# Recognition of a PhoU-like protein by an antibody Fv

The target was a PhoU-like phosphate transport system regulatory protein from Lactobacillales. Nothing was measured at the bench; every structure and outcome described here was computed.

Target sequence: MLRSQFEEDLEKLHNQFYAMGQEVLSQINRTVRAFVTHDRDLAKEVIEQDAEVNEYELKLEKKSFEIIALQQPVSQDLRTVLTVLKAVSDLERMGDHAVSIAEATIRMKGEERIPAVEEEIKKWDEMLKIS

Starting design: VH: QVQLQQSGAELVKPGASVKLSCKASGYTDKLNLIYWVKQRPGQGLEWIGEILSGLGFINFNEKFKSKATLTVDKSSSTAYMQLSSLTSEDSAVYYCTRVYKKDYWGQGTLVTVSA VL: DIQMTQSPASLSVSVGETVTITCRASENVGTSLAWYQQKQGKSPQLLVYAASSLADGVPSRFSGSGSGTQYSLKINSLQSEDFGSYYCQHGNRVPLTFGGGTKLEIK

Backbone model:
Amino acid sequence: MLRSQFEEDLEKLHNQFYAMGQEVLSQINRTVRAFVTHDRDLAKEVIEQDAEVNEYELKLEKKSFEIIALQQPVSQDLRTVLTVLKAVSDLERMGDHAVSIAEATIRMKGEERIPAVEEEIKKWDEMLKIS
Amino acid sequence: QVQLQQSGAELVKPGASVKLSCKASGYTDKLNLIYWVKQRPGQGLEWIGEILSGLGFINFNEKFKSKATLTVDKSSSTAYMQLSSLTSEDSAVYYCTRVYKKDYWGQGTLVTVSA
Amino acid sequence: DIQMTQSPASLSVSVGETVTITCRASENVGTSLAWYQQKQGKSPQLLVYAASSLADGVPSRFSGSGSGTQYSLKINSLQSEDFGSYYCQHGNRVPLTFGGGTKLEIK
């Protein structure tokens, strides 16, 4: 069976999405560790890491729009591309919460946990349940 | 004043499973990142994985992902690690430790896998 | 995975000497590096965190240094209670690997 241009493009899109997912998971793991150990330098690395996540988001959005514009998928094929776009948005929000926790870690005074950080973690947990 | 009390030594047969416990005293509602560490006799330390007790996030060393299962019971402030399909390579002392600004280690649990 | 290469594997030294143990990371771990001491038959204990910060109650004869991929633990004026095994561990990303350890023995 010959592989269509749409199937090739969709496979590339999924591979890039997987790479973005791995980067966001890395942000999550590292931001939690930075917070609980009060590691300001690790927190700064998480914030800097966000540039890579943003780059993935831009690439994925551009590719998704190009597929829609050039190949005009319909019905289930269109829903497949739109599902990737929604998932990219969800990953970006998870990354934003990881960065917010990292920023709070840098500003933390003393050993107390900040209620605002706990709320960010809770919002984050709710997003994981939806996805 | 935080202390980690681990369950007692285990003598088990190959192929069995064992569930180790690590009880923290003094609190239940705080965010805790708990590590598990393996040390075979006369050898170094291996990081097995971690569990974030408040949210249940679990991360593993890939080497142990199919061997170990991590859980926590917040009501009893107890973390658990289950080791499955035991072999002689699993004979070791297993430590739990609580990651916080200060270092809190359990006393270790010796697991001996013997026919 | 980030590999931690620790050297030397063992040292035989006398009380009063100065000892340096090194740890090399295969990738940049910044300051997310800890040193642990383990006396025979005991749980490990934290000596140094964040590459150079002494944990509470650790004598000032211990010091940690380094950043990036190269780290050292220095023990000045070695005491009899300092013999045992020493491990570095990075905390930069999962898995949080340990170095192979350094066994510090009396002469």
């Amino acid at each position: 069976m010959l592989r269509s241009q749409f199937e090739e493009d969709l496979e590339k899109l999924h591979n890039q999405f997987y790479a973005m997912g791995q980067e966001v998971l890395s942000q999550i793991n590292r931001t939690v560790r930075a917070f609980v150990t009060h590691d300001r330098d690790l927190a700064k690395e998480v914030i800097e890491q966000d540039a890579e996540v943003n780059e993935y988001e831009l690439k994925l959005e551009k590719k998704s729009f190009e597929i829609i514009a050039l190949q005009q998928p319909v019905s289930q094929d269109l829903r497949t591309v739109l599902t990737v776009l929604k998932a990219v948005s969800d990953l970006e929000r998870m990354g934003d919460h990881a960065v917010s926790i990292a920023e709070a870690t840098i500003r933390m005074k003393g050993e107390e946990r900040i209620p605002a950080v706990e709320e960010e973690i809770k919002k984050w947990d709710e997003m994981l349940k939806i996805s | 004043q935080v202390q980690l009390q681990q369950s007692g030594a285990e003598l088990v047969k190959p192929g069995a499973s064992v569930k180790l416990s690590c009880k923290a005293s003094g609190y239940t509602d705080k965010l805790n990142l708990i590590y598990w560490v393996k040390q075979r006799p006369g050898q170094g330390l291996e990081w097995i994985g971690e569990i974030l007790s408040g949210l249940g996030f679990i991360n593993f060393n890939e080497k142990f992902k199919s061997k170990a299962t991590l859980t926590v019971d917040k009501s009893s402030s107890t973390a658990y690690m289950q080791l499955s399909s035991l072999t002689s390579e699993d004979s070791a002392v297993y430590y739990c430790t609580r990651v916080y600004k200060k270092d809190y280690w359990g006393q270790g649990t010796l697991v001996t896998v013997s026919a | 995975d980030i590999q931690m290469t620790q050297s030397p594997a063992s040292l035989s030294v006398s009380v009063g000497e100065t000892v340096t143990i090194t740890c090399r990371a295969s990738e940049n771990v910044g300051t997310s590096l800890a040193w642990y001491q383990q006396k025979q038959g005991k749980s490990p204990q934290l000596l140094v965190y964040a590459a150079s910060s002494l944990a509470d109650g650790v004598p000032s004869r211990f010091s940690g240094s380094g950043s990036g991929t190269q780290y050292s633990l220095k023990i000045n004026s070695l005491q009899s209670e300092d013999f045992g095994s020493y491990y570095c561990q990075h905390g930069n990303r999962v898995p949080l690997t340990f170095g192979g350890g350094t066994k510090l023995e009396i002469k």

Numbering is sequential along each chain, and residues without a VH or VL label belong to the target.

The starting Fv lay against a largely helical surface. At its centre, R33 formed a salt bridge with VH E50 and rested against VH L33 and VL L96. VH L52, L55 and F57 covered a hydrophobic patch comprising the target's I28, V32, I121 and L128, while VH K101 paired with E111. The light chain supplied hydrogen bonds to R30, D39, D41 and E45.

Candidate 1. VH G54I was predicted to weaken affinity for the target. This CDR-H2 glycine had no stable target contact, and with isoleucine the Fv could not be placed reliably. The loop may have needed glycine's small size or backbone freedom. The starting design remained the current lead.

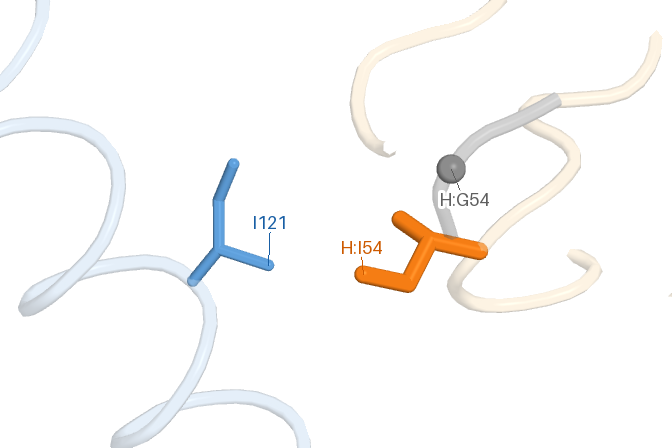
VH G54I is shown near target I121, with the old side chain gray, the new one orange and the target's residues blue. Throughout, dashed lines are the polar contacts of just the one model drawn; the discussion ignores those that don't recur across predictions.

Candidate 2. Predicted binding improved after VH N59Q. The CDR-H2 asparagine had hydrogen-bonded to N29, whereas the longer glutamine only grazed I28. Elsewhere, VH L33 gained packing against V32 and VH F57 against I121; VL T31 switched its hydrogen bond from D41 to E45, and VL N92 lost bonds to R30 and E45. The benefit probably came indirectly, through better hydrophobic seating. This candidate became the current lead.

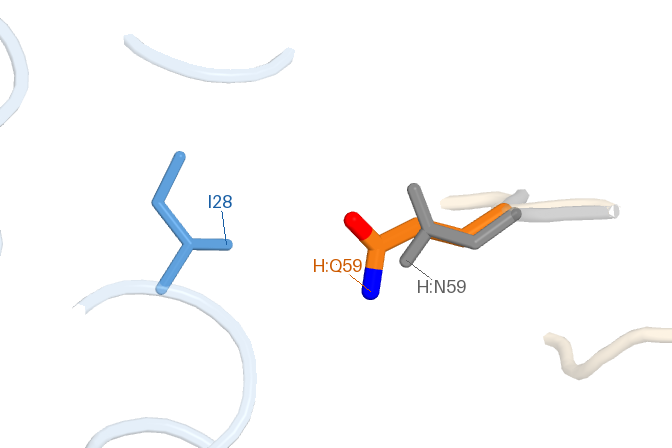
VH N59Q is shown beside target I28, with the old binder laid onto the new pose.

Candidate 3. The computed effect of VH F57Y/VL R93F on binding was strongly negative. In the current lead, VH F57 lay against I28, I121, W124, D125 and L128, while VL R93 hydrogen-bonded to Q22 and lay along L25 and S26. The candidate had no dependable pose and was dropped. Burying a hydroxyl in a mostly apolar patch, or exchanging a flexible chain for a rigid ring, could have been responsible.

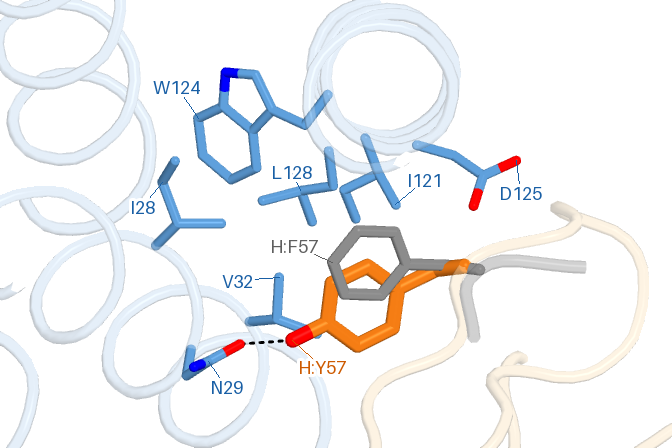
VH F57Y is shown among target I28, V32, I121, W124 and L128.

Candidate 4. With VH Y100F in place, the Fv was expected to bind much as before. The CDR-H3 tyrosine had packed against E111 and hydrogen-bonded to it; phenylalanine merely brushed T37, and VH F57 lost its packing against I28. The hydroxyl's bond apparently contributed little, and the current lead stood.

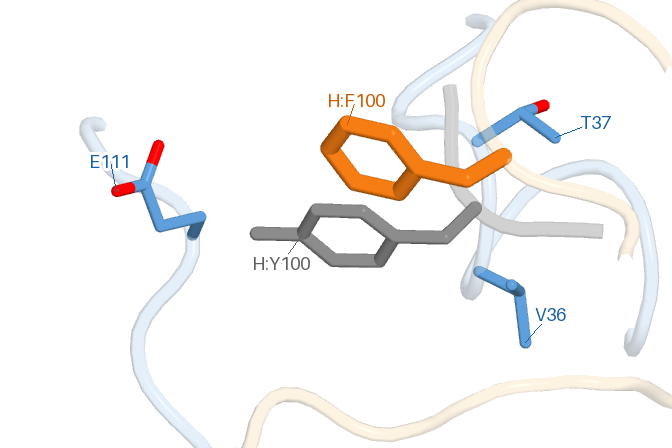
VH Y100F is shown with target V36, T37 and E111.

Candidate 5. VH D103E was predicted to weaken affinity severely. The CDR-H3 aspartate had scarcely reached R33, yet lengthening it by one methylene left no reliable pose. The contacts did not explain the loss, though a role in supporting the loop was possible. Aspartate was retained.

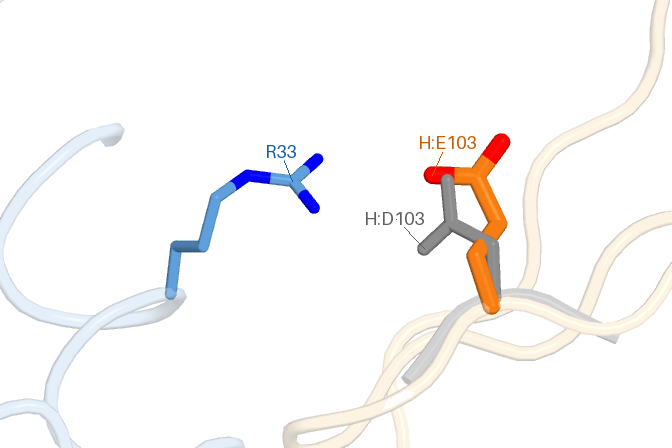
VH D103E is shown near target R33, with the variant laid onto the earlier design's pose.

Candidate 6. Modelled binding was essentially unchanged after VH Y100H. Like phenylalanine, histidine gave up the contacts with E111 and only skimmed T37, again suggesting that those contacts were dispensable. The replacement was not kept.

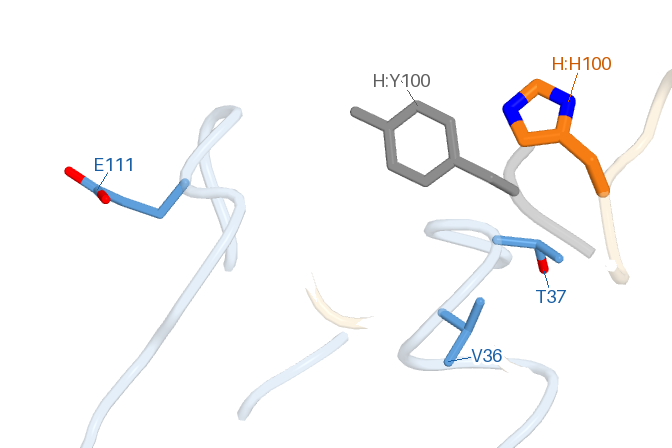
VH Y100H is shown with target V36, T37 and E111.

Candidate 7. The predicted effect of VH V99L/K101E on binding was positive. In CDR-H3, leucine packed against R33 and T37, which valine had hardly reached. Glutamate surrendered lysine's salt bridge to E111, but packed against and hydrogen-bonded to H38 and made a backbone-to-backbone bond with V36. The pose shifted, bringing VH E50 onto N29 and drawing VH L52 and L55 off the target's I121. A closer fit from V36 to H38 plausibly outweighed the losses, although neither replacement was tested alone. Both entered the current lead.

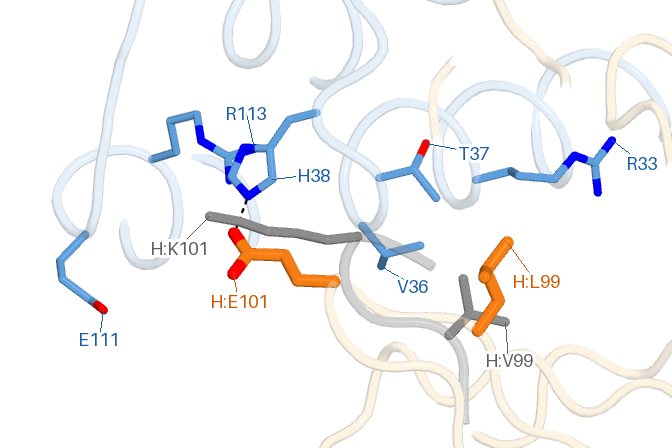
VH V99L/K101E is shown with target R33, V36, T37, H38 and E111.

Candidate 8. Once VL G91D was introduced, the Fv was predicted to bind more tightly. The CDR-L3 glycine had offered R33 only a backbone hydrogen bond. Aspartate packed against that arginine, formed a salt bridge with it and made a backbone hydrogen bond to N29. The pose shifted again: VH K30 paired with E111, VH L55 returned to I121 and VH E50 left N29. A second carboxylate for the positive charge of R33 was the likely advantage, and the replacement was carried forward.

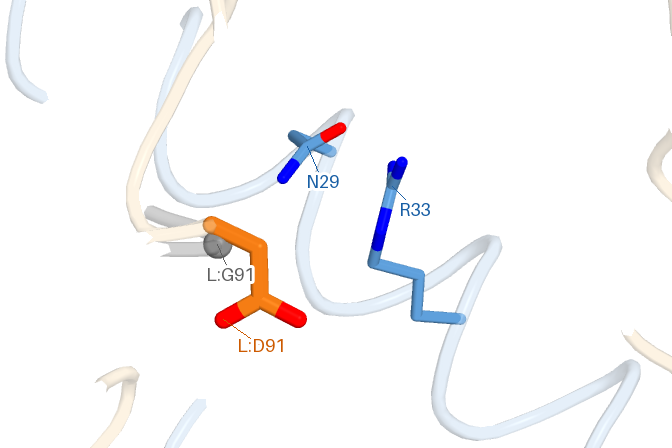
VL G91D is shown with target N29 and R33, with the old binder laid onto the new pose.

Candidate 9. VH L31Y/VL S53K/VL N92Y improved computed affinity. VH Y31 kept leucine's contact with F35, extended to I114 and hydrogen-bonded to E118, which also became the partner of VH K30. VL K53, in CDR-L2, formed a salt bridge with D41 where serine had made no lasting contact. VL Y92 preserved asparagine's backbone bond to S26, lay against S26 and R30, and hydrogen-bonded to E23 and Q49. Longer side chains seemed to engage more of the site's rim, though this candidate could not apportion the credit. All three joined the current lead.

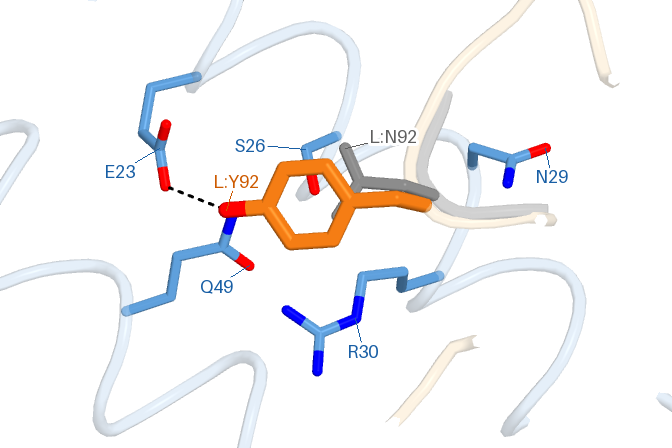
VL N92Y is shown with target E23, S26, R30 and Q49.

Candidate 10. Predicted binding fell sharply after VL S32Y/V94I. The CDR-L1 tyrosine kept serine's hydrogen bond to R30 and added packing there and a bond to E45; isoleucine, like valine, only grazed N29. However, VL T31 lost its bond to E45, VH K30 its salt bridge to E118, and VH E101 its packing against H38. Added bulk may have unsettled the wider interface despite the local gains. Neither replacement was kept.

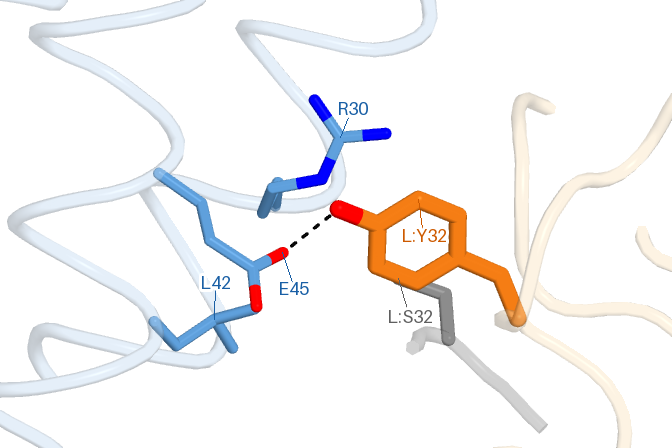
VL S32Y is shown with target R30, L42 and E45.

Candidate 11. The modelled effect of VH Y31L on binding was neutral. Restoring leucine in CDR-H1 preserved the contact with F35 but removed those with I114 and E118, and VH K30 returned to E111. This suggested that the gain in candidate 9 owed more to one or both VL replacements. The current lead kept its tyrosine.

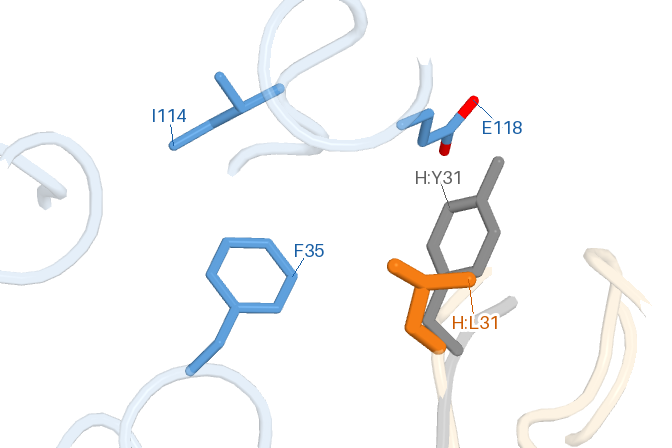
VH Y31L is shown with target F35, I114 and E118.

Candidate 12. With VH I58K in place, the Fv was expected to bind about as before. Neither side chain made a persistent target contact, so the added charge presumably faced solvent. Neighbouring VH F57 lost its packing against W124 at no evident cost. The current lead was unchanged.

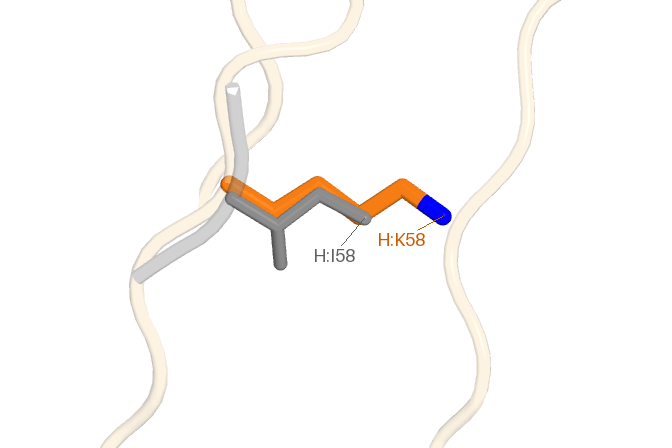
VH I58K is shown with no target residue close enough to be drawn.

Candidate 13. VH F57V/Y100T left predicted affinity about where it was. Valine lay against W124 and D125, where phenylalanine had covered W124 and L128, and VH L52 gained contact with V32. Threonine, like the tyrosine it replaced, only skirted the surface around V36. In this pose neither ring appeared essential, but the pair was not carried forward.

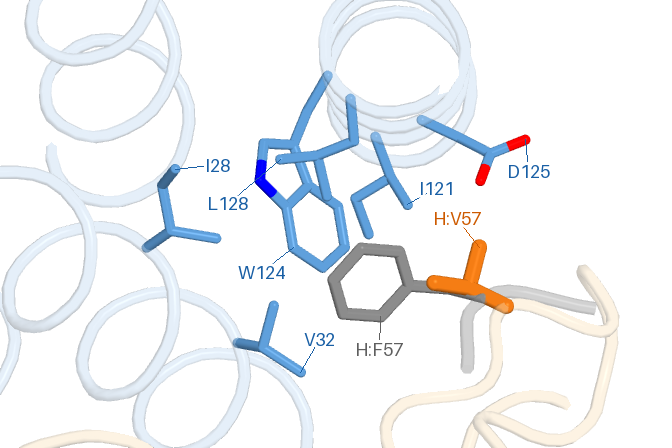
VH F57V is shown with target V32, I121, W124, D125 and L128.

Candidate 14. Computed binding was reduced after VH L33E. The CDR-H1 leucine had covered V32, R33 and V36; glutamate retained only V36. The salt bridge from VH E50 to R33 also disappeared, as did packing of VH L99 against T37 and VH E101 against H38. A carboxylate probably suited this valine-lined spot poorly, despite the nearby arginine. Leucine stayed.

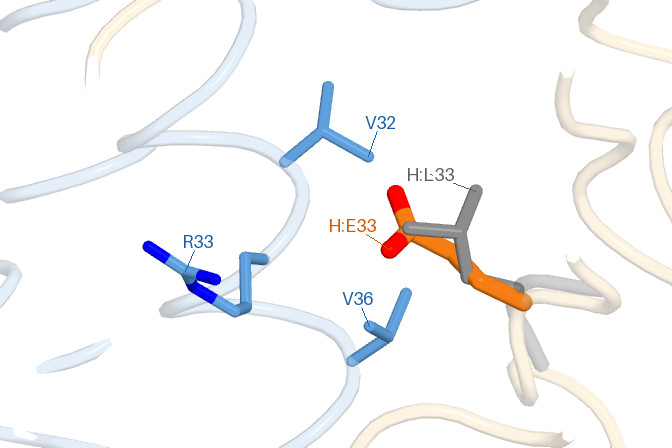
VH L33E is shown with target V32, R33 and V36.

Candidate 15. The predicted effect of VL R93I on binding was neutral. Isoleucine lay against Q22, L25 and S26 just as arginine had, implying that aliphatic contact mattered more here than charge. The current lead retained arginine.

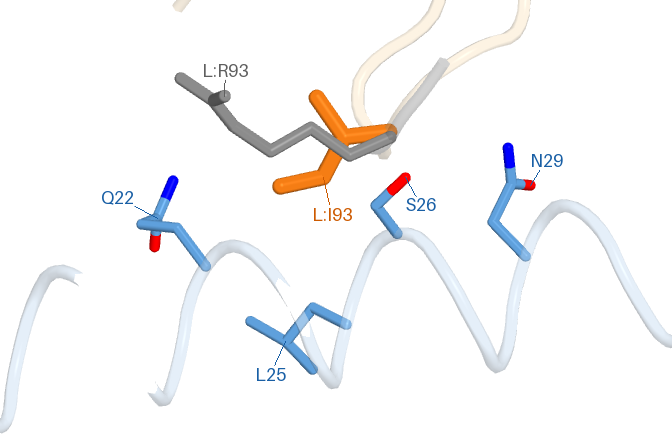
VL R93I is shown with target Q22, L25, S26 and N29.

Candidate 16. With VH N32V/VL Y92Q/VL R93Y in place, the Fv was predicted to bind far more loosely. VH V32 lost asparagine's faint contact with V36. VL Q92 kept only the backbone bond to S26, forfeiting the ring's packing and the bonds to E23 and Q49. VL Y93 engaged E23 but left L25, and VL D91 lost its bond to N29. Removing VL Y92 was a plausible cause, although it was not isolated. The candidate was set aside.

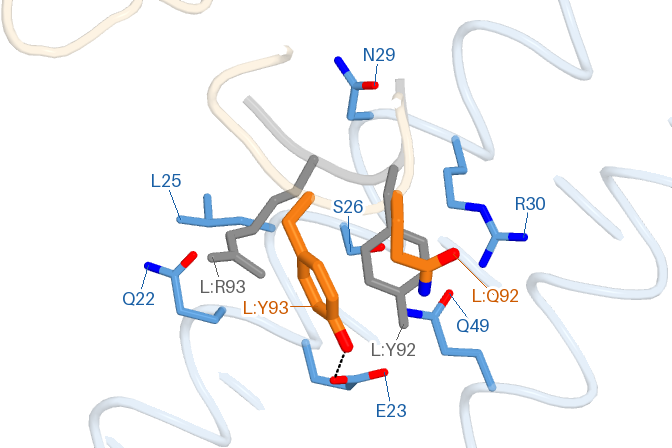
VL Y92Q/R93Y is shown with target Q22, E23, L25, S26, R30 and Q49.

The best design overall was candidate 9, carrying VH L31Y/N59Q/V99L/K101E and VL S53K/G91D/N92Y. Its interface was modelled with confidence, and its predicted binding was far better than that of the starting design.

Final design: VH: QVQLQQSGAELVKPGASVKLSCKASGYTDKYNLIYWVKQRPGQGLEWIGEILSGLGFIQFNEKFKSKATLTVDKSSSTAYMQLSSLTSEDSAVYYCTRLYEKDYWGQGTLVTVSA VL: DIQMTQSPASLSVSVGETVTITCRASENVGTSLAWYQQKQGKSPQLLVYAASKLADGVPSRFSGSGSGTQYSLKINSLQSEDFGSYYCQHDYRVPLTFGGGTKLEIK

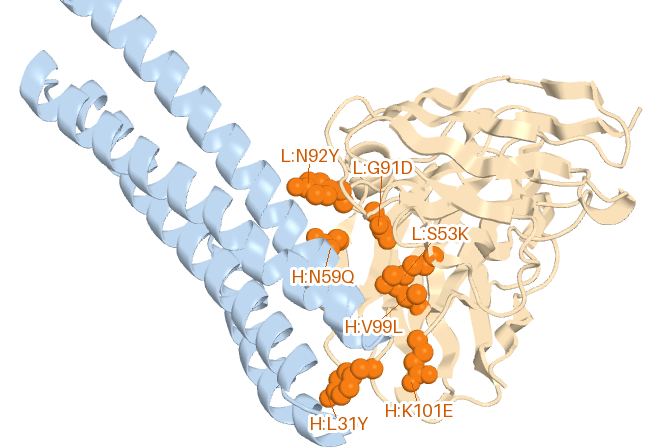
The final complex is shown with the target pale blue, the binder pale orange and the side chains that differ from the start as orange spheres.

The predictions favored a binder that surrounded R33 with carboxylates at VH 50 and VL 91 and leucines at VH 33, VH 99 and VL 96. Around this centre, they favored glutamine at VH 59 and apolar side chains at VH 55 and VH 57 over I121, W124 and L128. Glutamate at VH 101 beside H38, lysine at VL 53 opposite D41 and tyrosine at VL 92 reaching E23 and Q49 were also favored, though each arrived with other replacements. VH 31, VH 58 and VH 100 tolerated change, and VL 93 accepted isoleucine.

The predictions disfavored an acid at VH 33, isoleucine in place of VH G54 and lengthening of VH D103. With less certainty about the individual cause, they also argued against tyrosine at VH 57, aromatic rings at VL 93 and combined enlargement of VL 32 and VL 94.